Changing a minibinder against a Listeria DUF6678 protein

The target is a DUF6678 family protein from Listeria welshimeri: METRIDKYNEYKYYLAQHDDWITKLKLRVANITKEKKLYPIMNDSKWLSLQFAIDESLAFPPPYIDKYVTDEKEPDLTEIYQKIPTYHGDWSNYYEEGLPPLFNIEWLKVIPKYSQFQGHLIDGEIFDETIAFRELLLKENIPYEEERGVFTIYGYQSAH

The starting binder is: SRIAEELRAMGPVRGKIIALIRIYPLVRFWLDVEGINDQERLDQLQEIIREMDEEGELSEESKERLEELISEVDFPEEIRELIEEHLEVALE

Backbone model:
């Protein structure tokens, strides 16, 4: 069974395989965070701890909406409190899947619920891990804000 | 390809949706590496994903548009190969 240390080393090795791309991206992120006066809240170790804890202890990986530091436009959040996602989240670190390189996460808004579609004219069953997710964040010492069942985890935050 | 076989095993509709969902972050990642701000391209990819999710299939116009959105970007070979493996399923 793979340890958390093994998974951390695997992530770092993956970044090293694309060092030229990652170096360019790190420079861009550093310039943007400096210009916008964003200060780091999470580091790679804390993000990886969150990902490992999700994999180890939750029944499903929770859906989320992400904002990259490099995003020019804010994501659309108009229905975030009213709409239950119909999908699981993808928390993998590969550029071909889920999350960006972890240093490029400005924030995640995590919605630890999903509705399983069961066909026409049938309401989907709702799976809710809000309590388990909150306990996970507390156990892993991950700072967060919570509003109406949606959890915001900042990679970077304004000092204001 | 191995990716295509795995996607097809999920079923014809679900495999295509997953293929599209995976193409989006690959495009987003490369645009970020290059420092290219192309929100219109990203918005159009999301529109195609929504069409597939809502209709269960893509129109021929949408398939052509998807191919154009990908072909116009100069991806490195590794990323292009990954996108094309997913496109194989998405365009079936």
């Amino acid at each position: 069974m793979e340890t958390r240390i093994d998974k951390y080393n695997e992530y770092k090795y993956y970044l090293a395989q694309h060092d030229d791309w990652i170096t360019k991206l790190k420079l861009r992120v550093a310039n943007i965070t400096k210009e916008k006066k964003l200060y780091p809240i999470m580091n790679d170790s804390k993000w990886l701890s969150l990902q490992f804890a999700i994999d180890e202890s939750l029944a499903f990986p929770p859906p989320y909406i992400d904002k990259y530091v490099t995003d020019e436009k804010e994501p659309d959040l108009t229905e975030i409190y009213q709409k239950i996602p119909t999908y699981h989240g993808d928390w993998s670190n590969y550029y071909e899947e889920g999350l960006p390189p972890l240093f490029n996460i400005e924030w995640l808004k995590v919605i630890p619920k999903y509705s399983q579609f069961q066909g026409h004219l049938i309401d989907g069953e709702i799976f809710d891990e809000t309590i388990a997710f909150r306990e996970l964040l507390l156990k892993e010492n991950i700072p967060y804000e919570e509003e109406r069942g949606v959890f915001t985890i900042y990679g970077y935050q304004s000092a204001h | 390809s191995r990716i295509a076989e795995e996607l097809r095993a999920m079923g014809p509709v679900r495999g295509k949706i997953i293929a599209l969902i995976r193409i989006y972050p690959l495009v987003r990642f490369w645009l970020d590496v290059e420092g290219i701000n192309d929100q219109e391209r990203l918005d159009q990819l999301q529109e195609i994903i929504r069409e597939m999710d809502e209709e269960g299939e893509l129109s021929e116009e949408s398939k052509e548009r998807l191919e154009e959105l990908i072909s116009e970007v100069d991806f490195p070979e590794e990323i292009r190969e990954l996108i094309e493996e997913h496109l194989e399923v998405a365009l079936e």

Every structure and outcome here is a computed prediction, and none has been confirmed by experiment.

Do glutamine in place of the binder's Asp43 and lysine in place of its Glu78 hurt predicted binding? Asp43 grazes target Lys73, while Glu78 hydrogen-bonds to target His18 and Tyr95. Yes, predicted binding suffers badly, and no reliable complex emerges. Lysine cannot accept hydrogen bonds as glutamate does, which may contribute. The starting design remains the parent, the best design so far, on which the next variant is built.

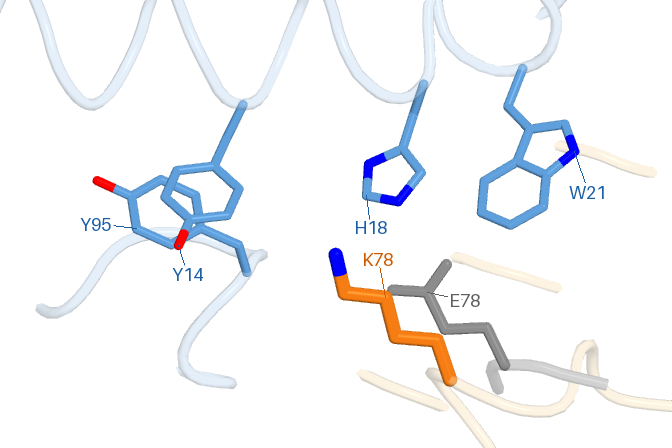
Lysine in place of Glu78 near target His18 and Tyr95, with the old side chain gray, the new one orange and target residues blue. These views use one predicted model apiece and draw its polar contacts as dashes; only those that persist from model to model count as bonds in the text.

What happens to computed affinity with arginine in place of Ile17, leucine in place of Ile18 and glutamine in place of Glu34? Neither isoleucine has a steady contact, and Glu34 forms a salt bridge with target Lys24. Predicted affinity increases, and this variant becomes the parent. Arg17 lies against target Tyr87, Leu18 brushes target Asp90, and Gln34 trades the salt bridge for a backbone hydrogen bond to target Arg28. Arginine's flat, charged tip suits an aromatic ring, so it may help, though the three changes cannot be separated.

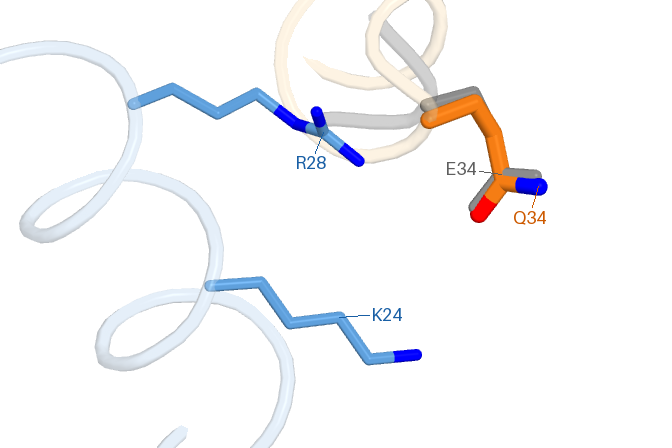
Glutamine in place of Glu34, with target Lys24 and Arg28.

Would asparagine in place of Asp32 and glutamate in place of Gly35 be expected to raise or lower binding? Asp32 hydrogen-bonds to target Thr70 and, through the backbone, to target Arg28, which Gly35 only skims. They are predicted to lower it sharply, so the parent stays. Asn32 keeps those bonds and Glu35 rests on target Arg28. Elsewhere, the binder's own Arg28 gains a salt bridge to target Asp66 but loses a hydrogen bond to Thr70, and binder Pro25 and Val33 lose contacts too. These shifts hardly explain so large a drop.

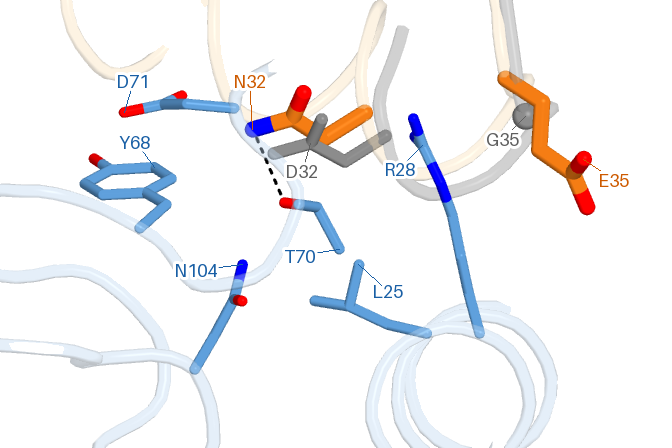
Asparagine in place of Asp32 and glutamate in place of Gly35, near target Arg28 and Thr70.

With isoleucine in place of Leu26 and histidine in place of Arg28, does the modelled binder become less sticky? Leu26 sits against target Glu97, while binder Arg28 lies on target Tyr68, hydrogen-bonds to Thr70 and pairs with Asp71. Yes, it is predicted to be much less sticky, with no dependable placement, and both changes are dropped. Histidine is shorter and mostly uncharged, so it probably cannot sustain arginine's network.

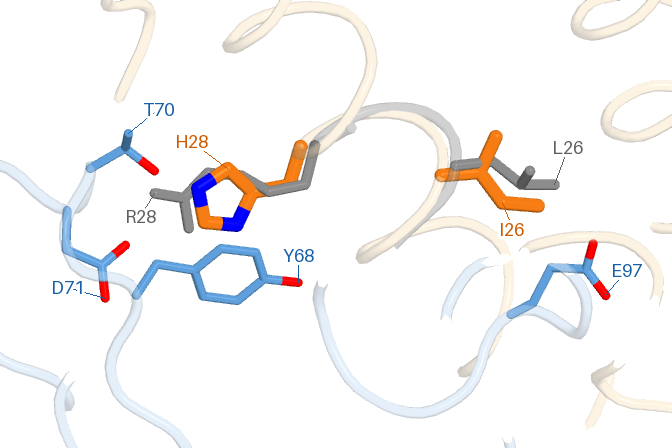
Isoleucine in place of Leu26 and histidine in place of Arg28, overlaid on the parent's pose near target Tyr68, Thr70, Asp71 and Glu97.

How would you describe the impact of asparagine in place of Leu18 and valine in place of Ile79? Leu18 just reaches target Asp90, and Ile79, in the binder's last helix, presses on target Trp21. The predicted impact is strongly negative, leaving the binding mode uncertain and the parent in place. Valine may cover less of the tryptophan, and asparagine may weaken its helix.

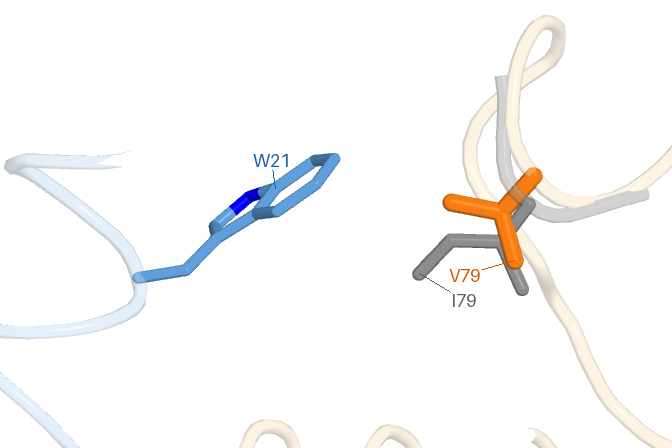
Valine in place of Ile79, overlaid on the parent's pose beside target Trp21.

Will serine in place of Leu26 and proline in place of Asp32 let the modelled binder engage more strongly? These second-helix residues meet target Glu97 and target Arg28 and Thr70, respectively. No, predicted engagement is far weaker, without a credible complex, and neither change is kept. Proline lacks the backbone hydrogen a helix needs and cannot copy aspartate's side-chain bonding, while serine offers little packing surface. Either could be responsible.

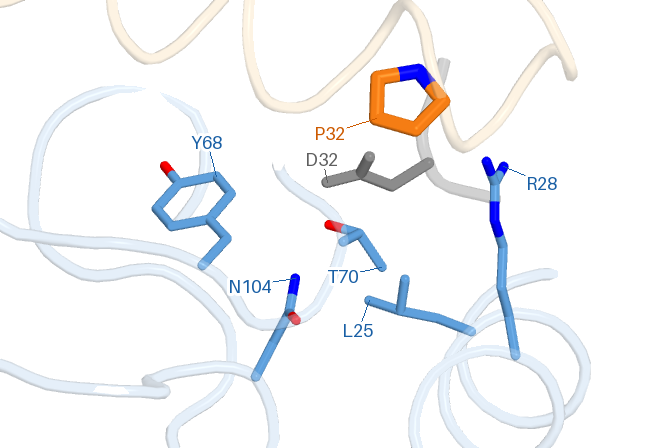
Proline in place of Asp32, near target Arg28 and Thr70.

Are tyrosine in place of Phe29 and glutamate in place of Ile79 expected to hurt binding? Phe29 nestles among target Trp21, Ile22, Leu25, Tyr94 and Pro101, and Ile79 also touches Trp21. Yes, predicted binding falls steeply, no arrangement is convincing, and the parent stands. Both changes bring polar groups to a greasy patch, where shedding their water is probably costly.

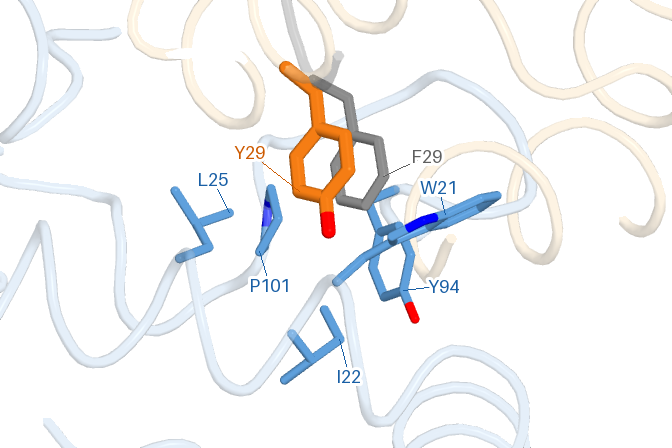
Tyrosine in place of Phe29, overlaid on the parent's pose among target Trp21, Ile22, Leu25, Tyr94 and Pro101.

How does computed affinity respond to lysine in place of Arg22, tryptophan in place of Asp32 and aspartate in place of Val33? Arg22 pairs with target Asp90 and touches Glu97, Asp32 bonds to target Thr70, and Val33 covers target Trp21 and Leu25. Predicted affinity decreases greatly, with no settled complex, so all three are discarded. A charge against the hydrophobic patch and a bulky ring beside Thr70 are both plausible causes.

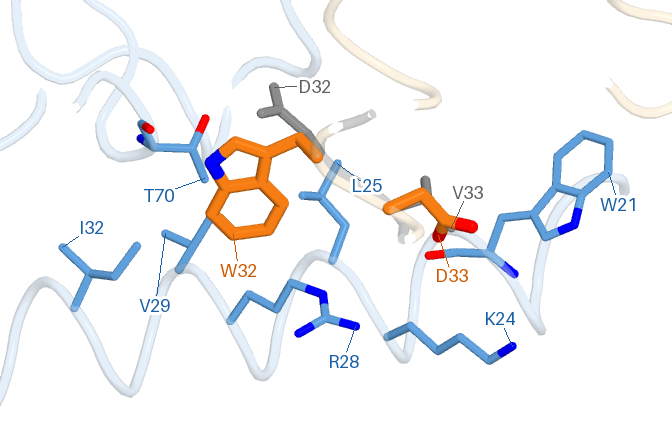
Tryptophan in place of Asp32 and aspartate in place of Val33, overlaid on the parent's pose near target Trp21, Leu25, Arg28 and Thr70.

Relative to the parent, would leucine in place of Arg17 and tryptophan in place of Arg28 be predicted to raise or lower binding? The first arginine leans on target Tyr87, and the second links target Tyr68, Thr70 and Asp71. The changes are expected to lower it greatly and are set aside. The binder finds no trustworthy position, perhaps because tryptophan can pack but cannot make a salt bridge.

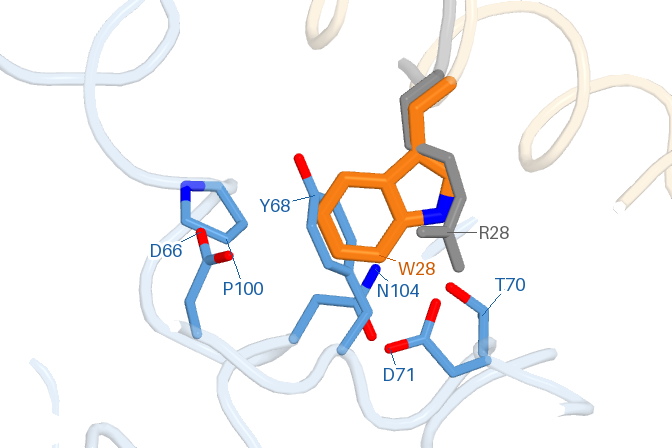
Tryptophan in place of Arg28, overlaid on the parent's pose near target Asp66, Tyr68, Thr70 and Asp71.

Is the binder expected to become less sticky with aspartate in place of Glu78 and phenylalanine in place of Ile79? Glu78 hydrogen-bonds to target His18, and Ile79 rests on target Trp21. Yes, it is modelled as far less sticky, so the parent is retained. Asp78 only grazes His18, Phe79 still meets Trp21, and binder Pro25 and Val33 lose contacts. Aspartate seems too short to hold the bond, and the larger ring may nudge the binder aside.

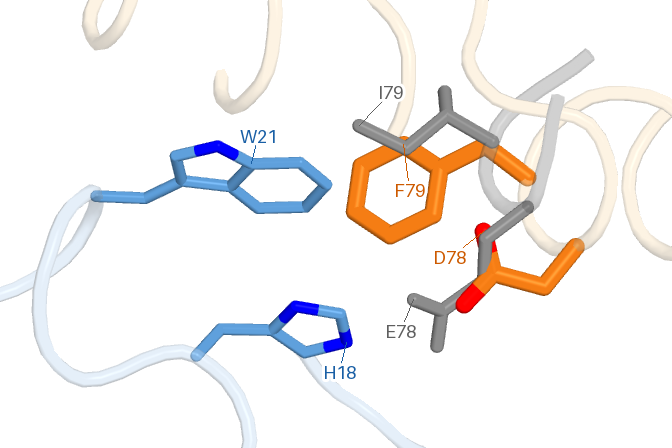
Aspartate in place of Glu78 and phenylalanine in place of Ile79, with target His18 and Trp21.

What is the impact of glutamate in place of Arg22 and asparagine in place of Gln34? Arg22 has its salt bridge to target Asp90, and Gln34 its backbone bond to target Arg28. The computed impact is heavily negative, with no clear docking, and neither change survives. Glutamate would face the like charges of target Asp90 and Glu97, making repulsion a likely contributor.

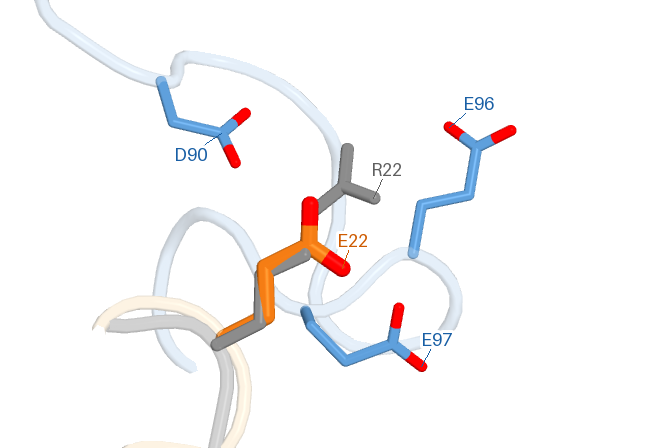
Glutamate in place of Arg22, overlaid on the parent's pose near target Asp90, Glu96 and Glu97.

Will histidine in place of Leu18 and glutamine in place of Glu78 strengthen modelled engagement? Leu18 lightly touches target Asp90, and Glu78 bonds to target His18. No, engagement is predicted to be much weaker, with the complex unresolved, and the parent carries on. Glutamine keeps the length but loses the charge, so position 78 may need both, although it is never changed alone.

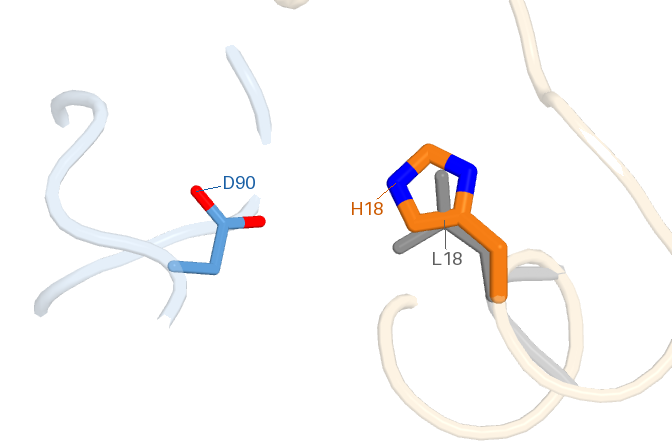
Histidine in place of Leu18, overlaid on the parent's pose beside target Asp90.

Do lysine in place of Asn37 and tyrosine in place of Pro76 hurt computed binding? Both sit in binder loops, Asn37 hydrogen-bonding to target Glu72 and Pro76 touching target Trp21. Yes, predicted binding drops severely, no placement is reliable, and both are rejected. Lysine ought to suit a glutamate, so the loss of proline's compact, rigid ring may matter more.

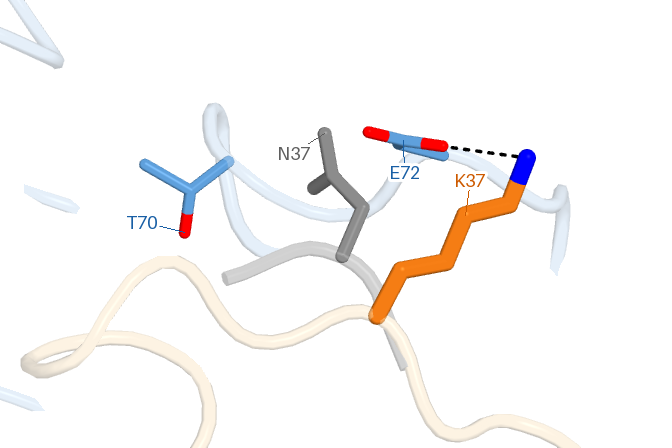
Lysine in place of Asn37, near target Thr70 and Glu72.

What do glutamine in place of Arg28 and arginine in place of Gln39 do to modelled affinity? Binder Arg28 holds target Tyr68, Thr70 and Asp71, and Gln39 lies against target Lys73. Predicted affinity plunges, giving no believable complex, so the parent is unchanged. Glutamine, like histidine and tryptophan, lacks a steady positive charge for Asp71, and Arg39 may also repel Lys73.

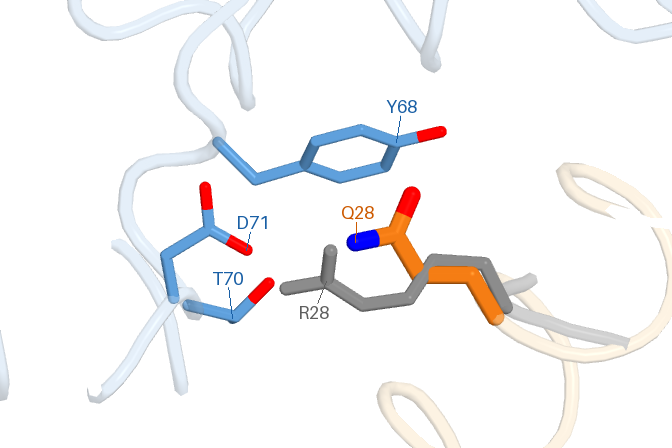
Glutamine in place of Arg28, overlaid on the parent's pose near target Tyr68, Thr70 and Asp71.

Would lysine in place of Ala4 and phenylalanine in place of Leu31 be expected to raise or lower binding? Neither original residue makes steady contact with the target. The changes are predicted to raise it, and this variant is the new parent. The new side chains make no steady contact either, but binder Arg22 gains a hydrogen bond to target Ser92 and Glu78 settles against target His18, while Asn37 packs less on target Glu72. Any benefit is presumably indirect, perhaps through the binder's own fold.

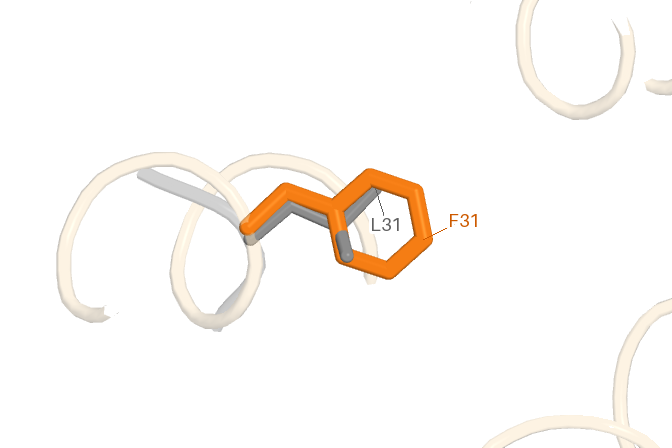
Phenylalanine in place of Leu31, with no target residue close enough to be drawn.

Is the modelled binder less sticky with lysine in place of Arg17, isoleucine in place of Leu26 and tyrosine in place of Asn37? These touch target Tyr87, Glu97 and Glu72, respectively, the last through a hydrogen bond. Yes, it is predicted to be less sticky, and the parent is kept. Lys17 and Ile26 lose their steady contacts, Tyr37 swaps the bond for packing on target Thr70 and Glu72, and Arg22 lets go of target Ser92. Matching charge or size apparently cannot stand in for shape.

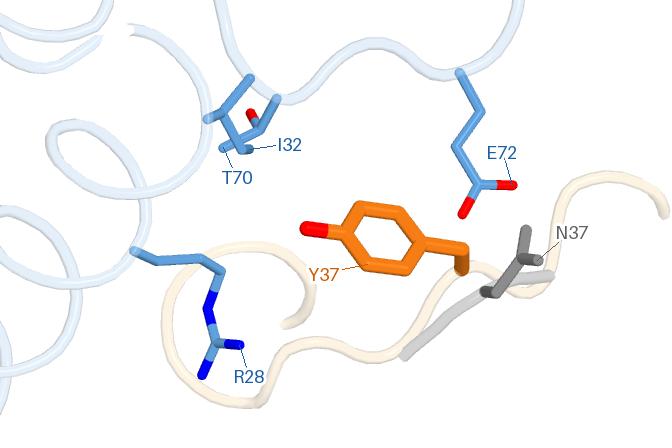
Tyrosine in place of Asn37, near target Thr70 and Glu72.

How would you judge histidine in place of Pro25 and lysine in place of Leu82? Pro25 only skirts target Tyr68, Glu97 and Gly98, and Leu82 grazes Glu97. The predicted effect is positive, and both changes are kept. His25 hydrogen-bonds to target Asp66 and the backbone of Glu97 and Gly98, while Lys82 forms a salt bridge with target Glu96. Binder Val13 and Arg14 also reach target Phe117 and His88, though a few other contacts fade. Both new side chains probably suit this acidic surface better than nonpolar ones.

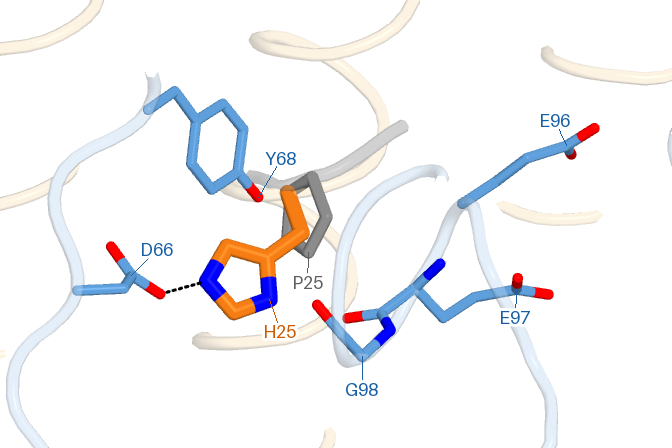
Histidine in place of Pro25, near target Asp66, Glu97 and Gly98.

This variant is the best overall, predicted to bind far better than the start. It carries Lys4, Arg17, Leu18, His25, Phe31, Gln34 and Lys82: SRIKEELRAMGPVRGKRLALIRIYHLVRFWFDVQGINDQERLDQLQEIIREMDEEGELSEESKERLEELISEVDFPEEIREKIEEHLEVALE

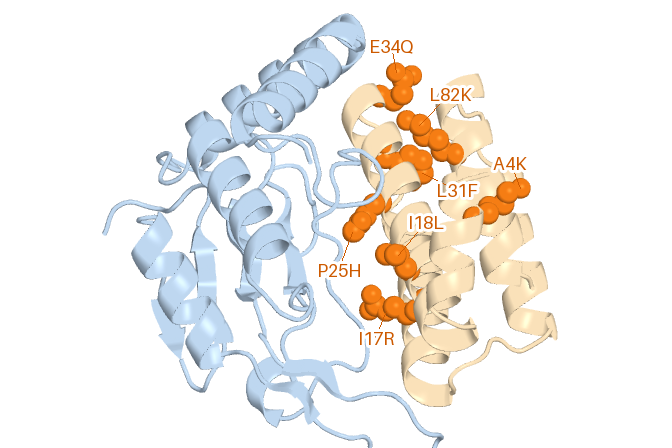
The whole final complex, with the target pale blue, the binder pale orange and side chains that differ from the start as orange spheres.

The predictions favor a binder that covers target Trp21 with nonpolar side chains, here Phe29, Trp30, Val33, Pro76 and Ile79, and answers the target's acidic residues with positive charges or hydrogen-bond donors. That means Arg28 for target Asp66 and Asp71, Arg22 for Asp90, Lys82 for Glu96, and His25 for Asp66 and the Glu97 backbone. They also favor keeping binder Arg17 against target Tyr87, Leu26 against Glu97, Asp32 at Thr70 and Glu78 at His18.

They argue against polar groups at the Trp21 patch, negative charge facing Asp90, and even similar-looking replacements at established contacts. The gains come mostly from positions that had little or no contact. Because changes always arrive in groups, each single-position preference remains an inference.